Mutating an antibody Fv against Sm D2

The target is small nuclear ribonucleoprotein Sm D2 from Pentapetalae: MEEDVPVLINCRNIKKLFGHVRAFDRHCNMVLENVNEMWTETPKTGKGKKKAQPVNKDRVISKMFLRGDSVIIVLRNPK

The starting Fv, its heavy (HC) and light (LC) chains each numbered sequentially, is: VH: QVQLQQSGDDLVKPGASVKLSCKASGYNFRYAFIDWIKQRPGQGLEWIGRILPIIDMVYYNEIFKGKATLTVDISSSTAYIQLSSLSSEDSAVYFCARDSRTTLFAKYWGQGTSVTVSS VL: DIQMTQSPASLSASVGETVTITCRTSGDIDKYLAWYQQKQGKSPQLLVYNADKLADGVPSRFSGSGSVTQYTLKISSLQPEDFGNYYCQHYYESPRTFGGGTKVEIK

Modelled complex:
């Protein structure tokens, strides 16, 4: 298995994971490394005078276990 | 060999816009973040934002929203930063940098592009 | 946003001395911290990543340490080529931020 190409994973909690798969099983449980966890937040309006703009957020996770039941789609090499 | 080649220095007038480029080679451009960093003369480093080319996802430092726009052209392996409504505070060296394949910090840096805003 | 407070802003030391630069963070960054060296007129160069891992080709007299909200860069046996500016940066989350920098001058 070639471990150099990262994958993009859409998860059920609307977050995306961008990282490298180190291990997986037939139920799509995975061990991921060097993961960028990505999501978008819309800040709640304070006084209601101006609409909040969406903000892209991310967080780094060095190593994680991902349960297969959390996965919607895995994109390895989108064309 | 990973290389980031930035466009040449610019002298621009206040109120104008400028678009700087960062051409990448030596790796698959779409799979790595490109960060942009500002440094005013004699000052420290400021993180402007980063872009992930494969999904065209941009992350901005709040203080640069409205000032900077990050884009990419995957077919030419080039990242861009557009700076709008230029003022003297925008005079700086602008670096692009690419994260490590196995870590998410800036390992490879371009040579920098100097932007000078003069009246 | 996580802010980085770097100290000292400048220091002078003799060749052979040991110097320490500190970076405090406003929130826990879980060791997702890098140290960079920047010589005048040049791009920053990576020294340390993940708080305590030396980048390839960096002399062993450089070392990083720390956790949670306090991190240090130590330069043992300071050499003439070590003068320049040093910056910490976290990459735990967006936005990334840099410390204010430390200018190291050789006496």
């Amino acid at each position: 298995m070639e471990e150099d190409v990262p994958v993009l994973i859409n998860c059920r909690n609307i977050k995306k994971l961008f990282g490298h798969v180190r291990a997986f099983d037939r139920h799509c449980n995975m061990v991921l490394e060097n993961v960028n966890e990505m999501w978008t937040e819309t800040p709640k309006t304070g006084k209601g005078k101006k609409k909040a703009q969406p903000v892209n957020k991310d967080r780094v996770i060095s190593k994680m276990f991902l349960r297969g039941d959390s996965v919607i789609i895995v994109l390895r090499n989108p064309k | 060999q990973v290389q980031l080649q930035q466009s040449g220095d610019d002298l621009v007038k206040p109120g104008a816009s400028v678009k700087l480029s960062c051409k990448a080679s030596g790796y698959n451009f779409r799979y790595a973040f490109i960060d942009w960093i500002k440094q005013r003369p004699g000052q420290g480093l400021e993180w402007i934002g980063r872009i992930l080319p494969i999904i065209d996802m941009v992350y901005y430092n709040e203080i640069f929203k409205g000032k900077a726009t990050l884009t990419v052209d995957i077919s030419s392996s080039t990242a861009y930063i557009q700076l709008s409504s230029l003022s003297s505070e925008d005079s700086a060296v602008y670096f692009c940098a690419r994260d490590s394949r196995t870590t998410l910090f800036a390992k490879y840096w371009g040579q920098g592009t100097s932007v000078t805003v003069s009246s | 946003d996580i802010q980085m407070t770097q100290s000292p802003a400048s220091l002078s030391a003799s060749v052979g001395e040991t110097v320490t630069i500190t970076c405090r963070t406003s929130g826990d960054i879980d060791k997702y911290l890098a140290w960079y060296q920047q010589k005048q007129g040049k791009s920053p160069q990576l020294l340390v990543y993940n708080a305590d891992k030396l980048a390839d080709g960096v002399p062993s007299r450089f070392s990083g340490s720390g956790s949670v909200t306090q991190y240090t860069l130590k330069i043992s046996s300071l050499q003439p080529e070590d003068f320049g500016n040093y910056y910490c940066q976290h990459y735990y989350e967006s936005p990334r931020t840099f410390g204010g920098g430390t200018k190291v001058e050789i006496k």

All structures and binding changes described here are computational predictions, not experimental observations.

The first round introduces HC Arg101His in CDR-H3, and predicted affinity holds steady. Histidine gives up arginine's packing and salt bridge with the target's Asp4 but keeps the backbone hydrogen bond to target His20. The salt bridge appears dispensable. The parent sequence, meaning the best design so far, is unchanged.

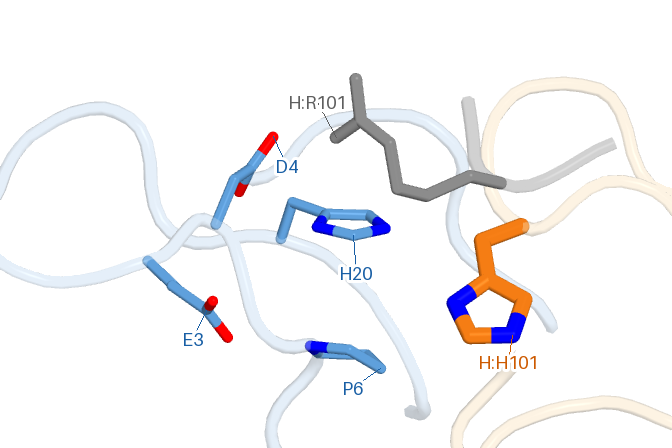
HC Arg101His near target Asp4 and His20, with the old side chain gray, the new one orange and the target blue. Each close-up shows one of several predicted models, with close polar atoms joined by dashes; the text goes by what most predictions agree on, which may be fewer bonds.

The variant combining HC Tyr31Gln, HC Ile55Val and LC Tyr92Ser is modelled as binding much like the parent sequence, and is set aside. In CDR-H1, glutamine retains contact with target Val5 but not Pro6 or Asn77. In CDR-H2, valine packs against target Leu8 instead of Met38. In CDR-L3, serine loses the packing on target Arg59 while preserving the main-chain hydrogen bond with Val60.

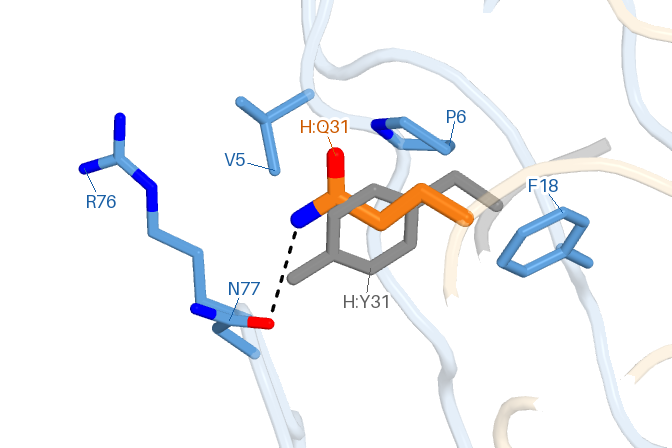
HC Tyr31Gln near target Val5, Pro6 and Asn77.

HC Arg101Gly is predicted to bind about as strongly as the parent sequence, which stays. Even without a side chain, this position donates or accepts its backbone hydrogen bond with target His20. The contacts with Asp4 again vanish at no apparent cost.

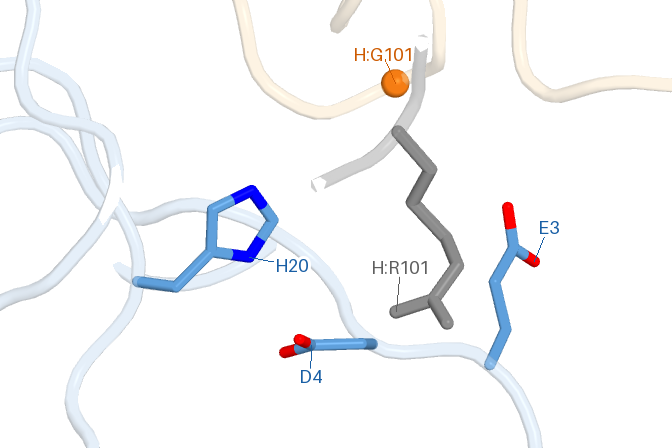
HC Arg101Gly near target Asp4 and His20.

HC Tyr31His is classed as neutral for computed affinity and is not kept. The smaller ring still rests on target Pro6, but loses Val5 and the hydrogen bond to Asn77, suggesting that tyrosine contributes little here.

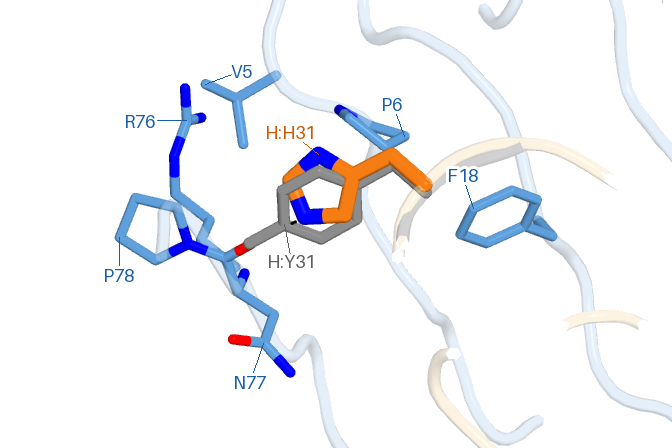
HC Tyr31His near target Val5, Pro6 and Asn77.

Swapping in HC Tyr31Phe, HC Arg50Gly and LC Arg96Asp leaves a far weaker predicted binder, which is discarded. No reliable complex emerges, so new contacts cannot be read. Both arginines form salt bridges with target Asp58 in the parent sequence. Removing them and placing a carboxylate nearby plausibly turns attraction into repulsion, although no single mutation is isolated.

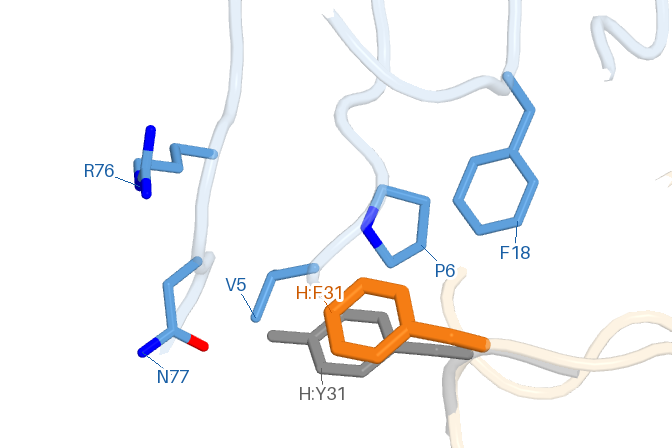
HC Tyr31Phe near target Val5, Pro6 and Asn77, with the variant laid onto the earlier design's pose.

For predicted binding, HC Val58Ile is inconsequential and is not retained. This CDR-H2 residue hydrogen-bonds to target Asn56 through its backbone, which the extra carbon leaves intact.

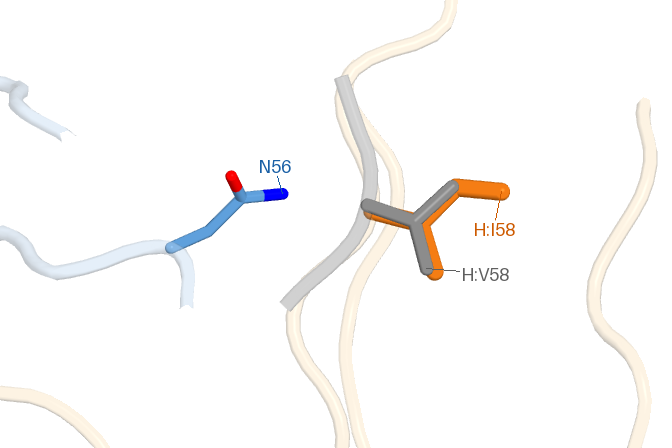
HC Val58Ile beside target Asn56.

With LC Arg96Lys, computed affinity stays level and the parent sequence stands. Lysine preserves the positive charge and the salt bridge to target Asp58. The second bridge, from HC Arg50, disappears in this model, so both do not seem necessary at once.

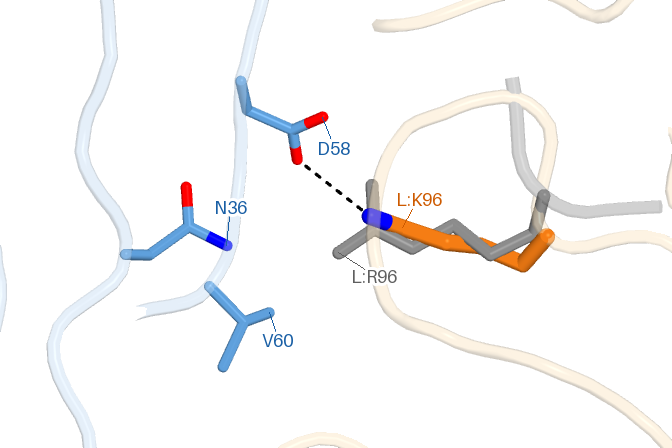
LC Arg96Lys near target Asn36, Asp58 and Val60.

The HC Tyr59Asp, LC Tyr92Lys variant, modelled with the target, is a weaker binder and is dropped. HC Tyr59, in CDR-H2, lies across target Met38, Asn56, Lys57 and Asp58. Aspartate abandons that packing and brings a like charge close to Asp58. The lysine keeps its main-chain bond to target Val60 but loses Arg59. Serine does the same in a tolerated variant, so the aspartate is the likelier cause.

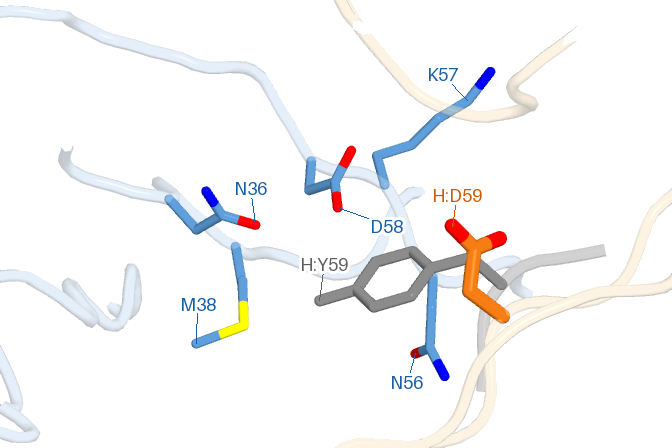
HC Tyr59Asp near target Met38, Asn56, Lys57 and Asp58.

HC Val58Ser is expected to bind about as well as the parent sequence, which remains in place. The backbone bond to target Asn56 survives with a small polar side chain, just as with a larger hydrophobic one.

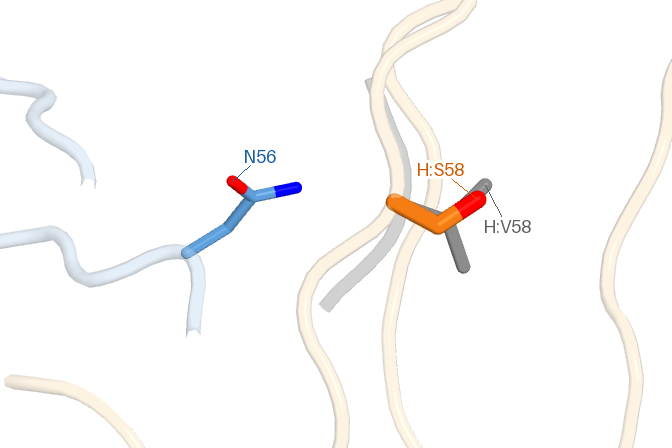
HC Val58Ser beside target Asn56.

Together, HC Arg30Gln, HC Leu104Val and LC Arg96Lys count as neutral in the prediction and are not carried forward. None of the new residues makes a stable target contact. Lost are the CDR-H1 arginine's hydrogen bond to the backbone of target Pro78, the CDR-H3 leucine's packing on Asn36 and Val60, and the light-chain bridge to Asp58. The contacts do not explain this tolerance.

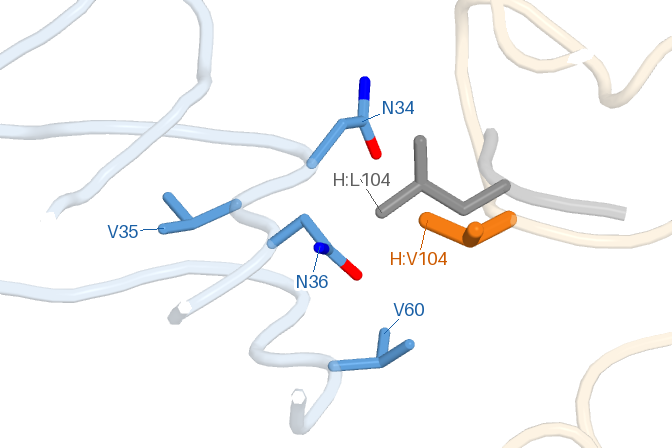
HC Leu104Val near target Asn34, Asn36 and Val60.

Introducing HC Tyr59Glu and LC Ser94Glu gives a much poorer predicted binder, with no dependable pose, and the pair is rejected. Both original residues touch target Asp58, the tyrosine by packing and the CDR-L3 serine through backbone and side-chain hydrogen bonds. Two added carboxylates would probably repel it.

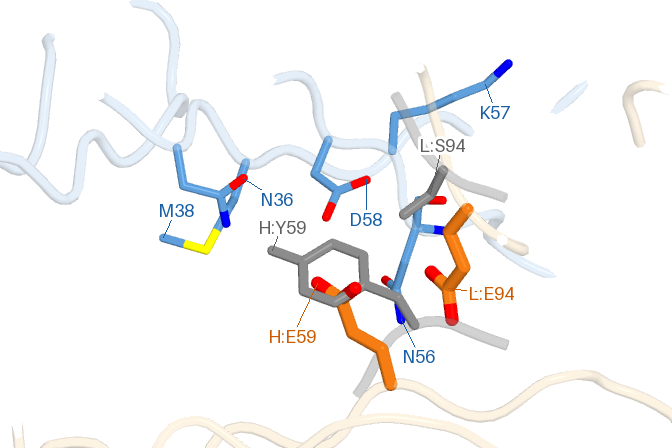
HC Tyr59Glu and LC Ser94Glu near target Asn56, Lys57 and Asp58.

HC Tyr31Pro is beneficial for predicted binding and enters the parent sequence. Proline keeps the packing on target Pro6, while losing Val5 and the hydrogen bond to Asn77. Several contacts elsewhere also lapse, so the contacts do not account for the gain. Proline's restricted backbone may favor a suitable loop shape, but this is conjecture.

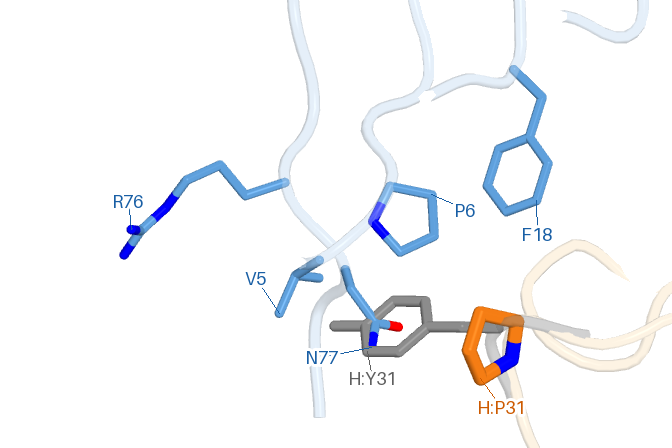
HC Tyr31Pro near target Val5, Pro6 and Asn77.

LC Ser94Asp is introduced next, and computed affinity falls sharply, so serine stays. The complex can no longer be modelled with confidence. This lone mutation replaces a hydrogen-bond partner of target Asp58 with another acid. Together with the glutamate variant, it suggests that negative charge is poorly tolerated here.

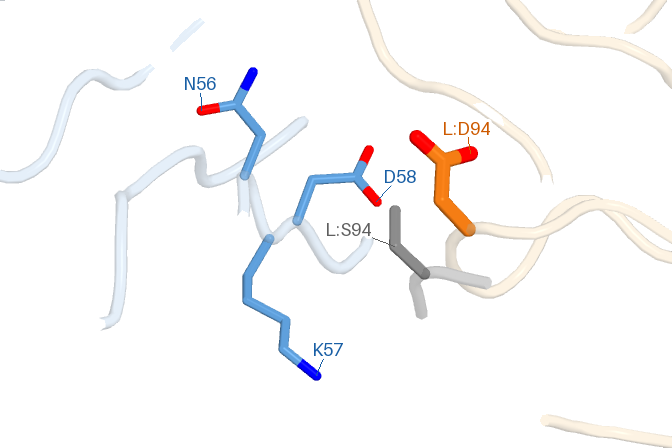
LC Ser94Asp near target Asn56, Lys57 and Asp58.

The variant carrying HC Asn28Ile, HC Tyr59Ala and LC Glu93Tyr is modelled as a weaker binder and is set aside. The CDR-H1 isoleucine only grazes target Val5 and Pro78, and the new CDR-L3 tyrosine packs on Arg59 as LC Tyr92 loses that contact. Alanine merely brushes target Asn56 and Asp58. Since it adds no charge, the lost aromatic packing may matter in its own right.

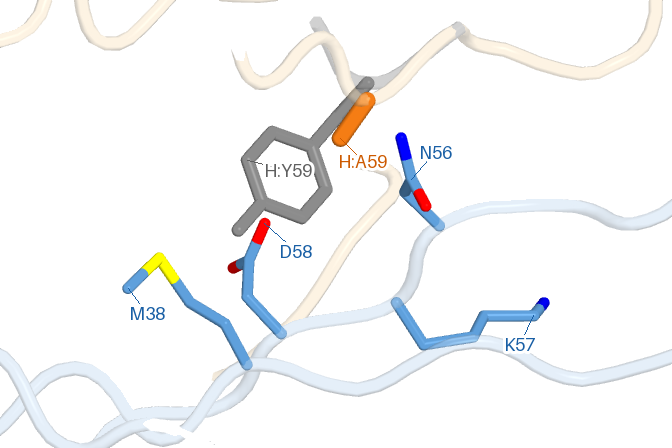
HC Tyr59Ala near target Met38, Asn56, Lys57 and Asp58.

With HC Tyr59Phe, HC Thr102Pro and LC Tyr91Phe, the Fv is predicted to bind more strongly, and all three join the parent sequence. HC Phe59 covers the same target residues as tyrosine without the hydroxyl. In CDR-H3, where threonine only skims target Asn34, proline forms a backbone hydrogen bond to it and packs on His20. LC position 91 remains marginal against target Val60. Nearby, HC Leu52 and HC Met57 gain packing on target Met38. A closer fit is plausible, but the credit cannot be divided.

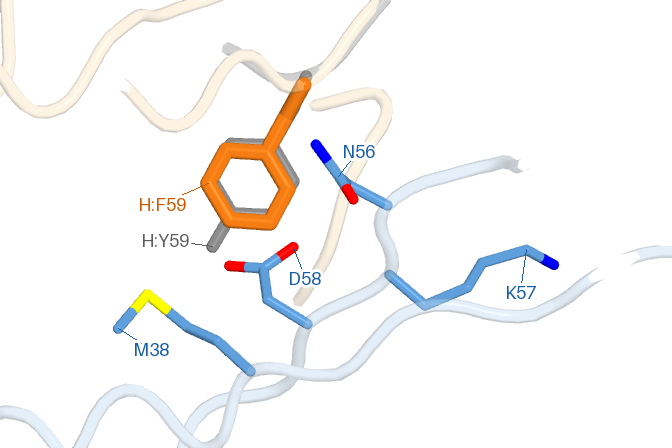
HC Tyr59Phe near target Met38, Asn56, Lys57 and Asp58.

The combination of HC Arg30Ala, HC Phe59Tyr and HC Leu104Ala is classed as reducing predicted affinity and is not kept. The restored tyrosine packs as phenylalanine does. The alanines forfeit contacts with target Pro78 and Lys79, and with Asn34 and Val60, respectively, while HC Arg101 loses hydrogen bonds to target Asn34 and Asn36. These losses may add up, though milder changes at HC positions 30 and 104 are tolerated in the earlier background.

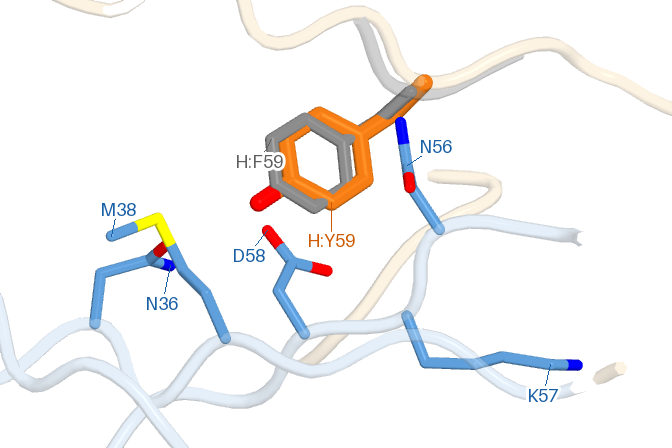
HC Phe59Tyr near target Met38, Asn56, Lys57 and Asp58.

Swapping in HC Pro31Asn and HC Ile54Phe yields a stronger predicted binder, and both are adopted. Where proline by now hardly reaches target Pro6 and Phe18, asparagine packs on Pro6 and hydrogen-bonds to the backbone of Pro78. In CDR-H2, isoleucine packs only on target Pro78, whereas phenylalanine spreads over Leu8, Phe18, Leu75, Arg76 and Asn77. The larger ring seems well suited to this partly hydrophobic patch, although either mutation could contribute.

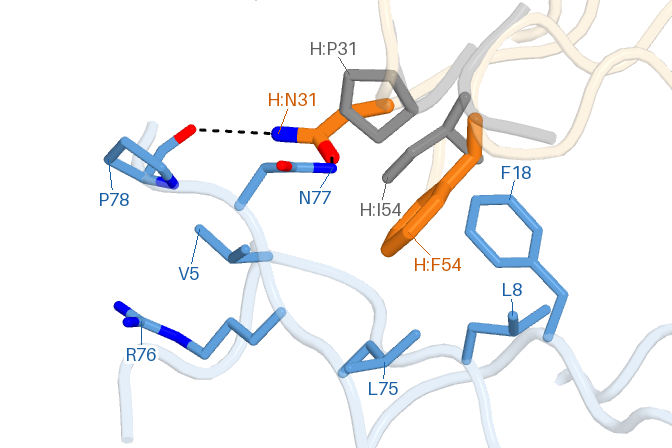
HC Ile54Phe and HC Pro31Asn near target Leu8, Phe18, Leu75, Arg76, Asn77 and Pro78.

This is the best design overall, with a confidently modelled interface and far stronger predicted binding than the starting Fv. It carries HC Tyr31Asn, HC Ile54Phe, HC Tyr59Phe, HC Thr102Pro and LC Tyr91Phe.

Its sequence is: VH: QVQLQQSGDDLVKPGASVKLSCKASGYNFRNAFIDWIKQRPGQGLEWIGRILPFIDMVFYNEIFKGKATLTVDISSSTAYIQLSSLSSEDSAVYFCARDSRPTLFAKYWGQGTSVTVSS VL: DIQMTQSPASLSASVGETVTITCRTSGDIDKYLAWYQQKQGKSPQLLVYNADKLADGVPSRFSGSGSVTQYTLKISSLQPEDFGNYYCQHFYESPRTFGGGTKVEIK

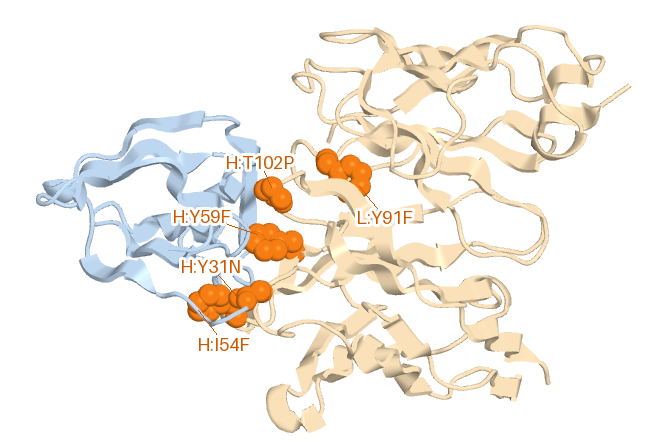
The final complex, with the target pale blue, the binder pale orange and side chains that differ from the start as orange spheres.

Against Sm D2, the predictions favor a binder that complements the strand bearing target Asp58: an aromatic ring at HC 59, a hydrogen-bonding serine at LC 94, and a nearby positive charge such as arginine or lysine at LC 96. They also favor hydrophobic cover of target Leu8, Phe18, Met38 and Leu75, supplied by HC Leu52, HC Phe54, HC Ile55 and HC Met57. Proline at HC 102 and asparagine at HC 31 accompany improvements, though neither is tested alone.

Backbone bonds from HC 58 and LC 92 persist across different side chains, and HC 101 is permissive in the starting design, although its arginine is well engaged in the final one. The predictions argue against shrinking HC 59, perhaps against trimming HC 30 and HC 104 together to alanine, and most consistently against placing acidic side chains near target Asp58.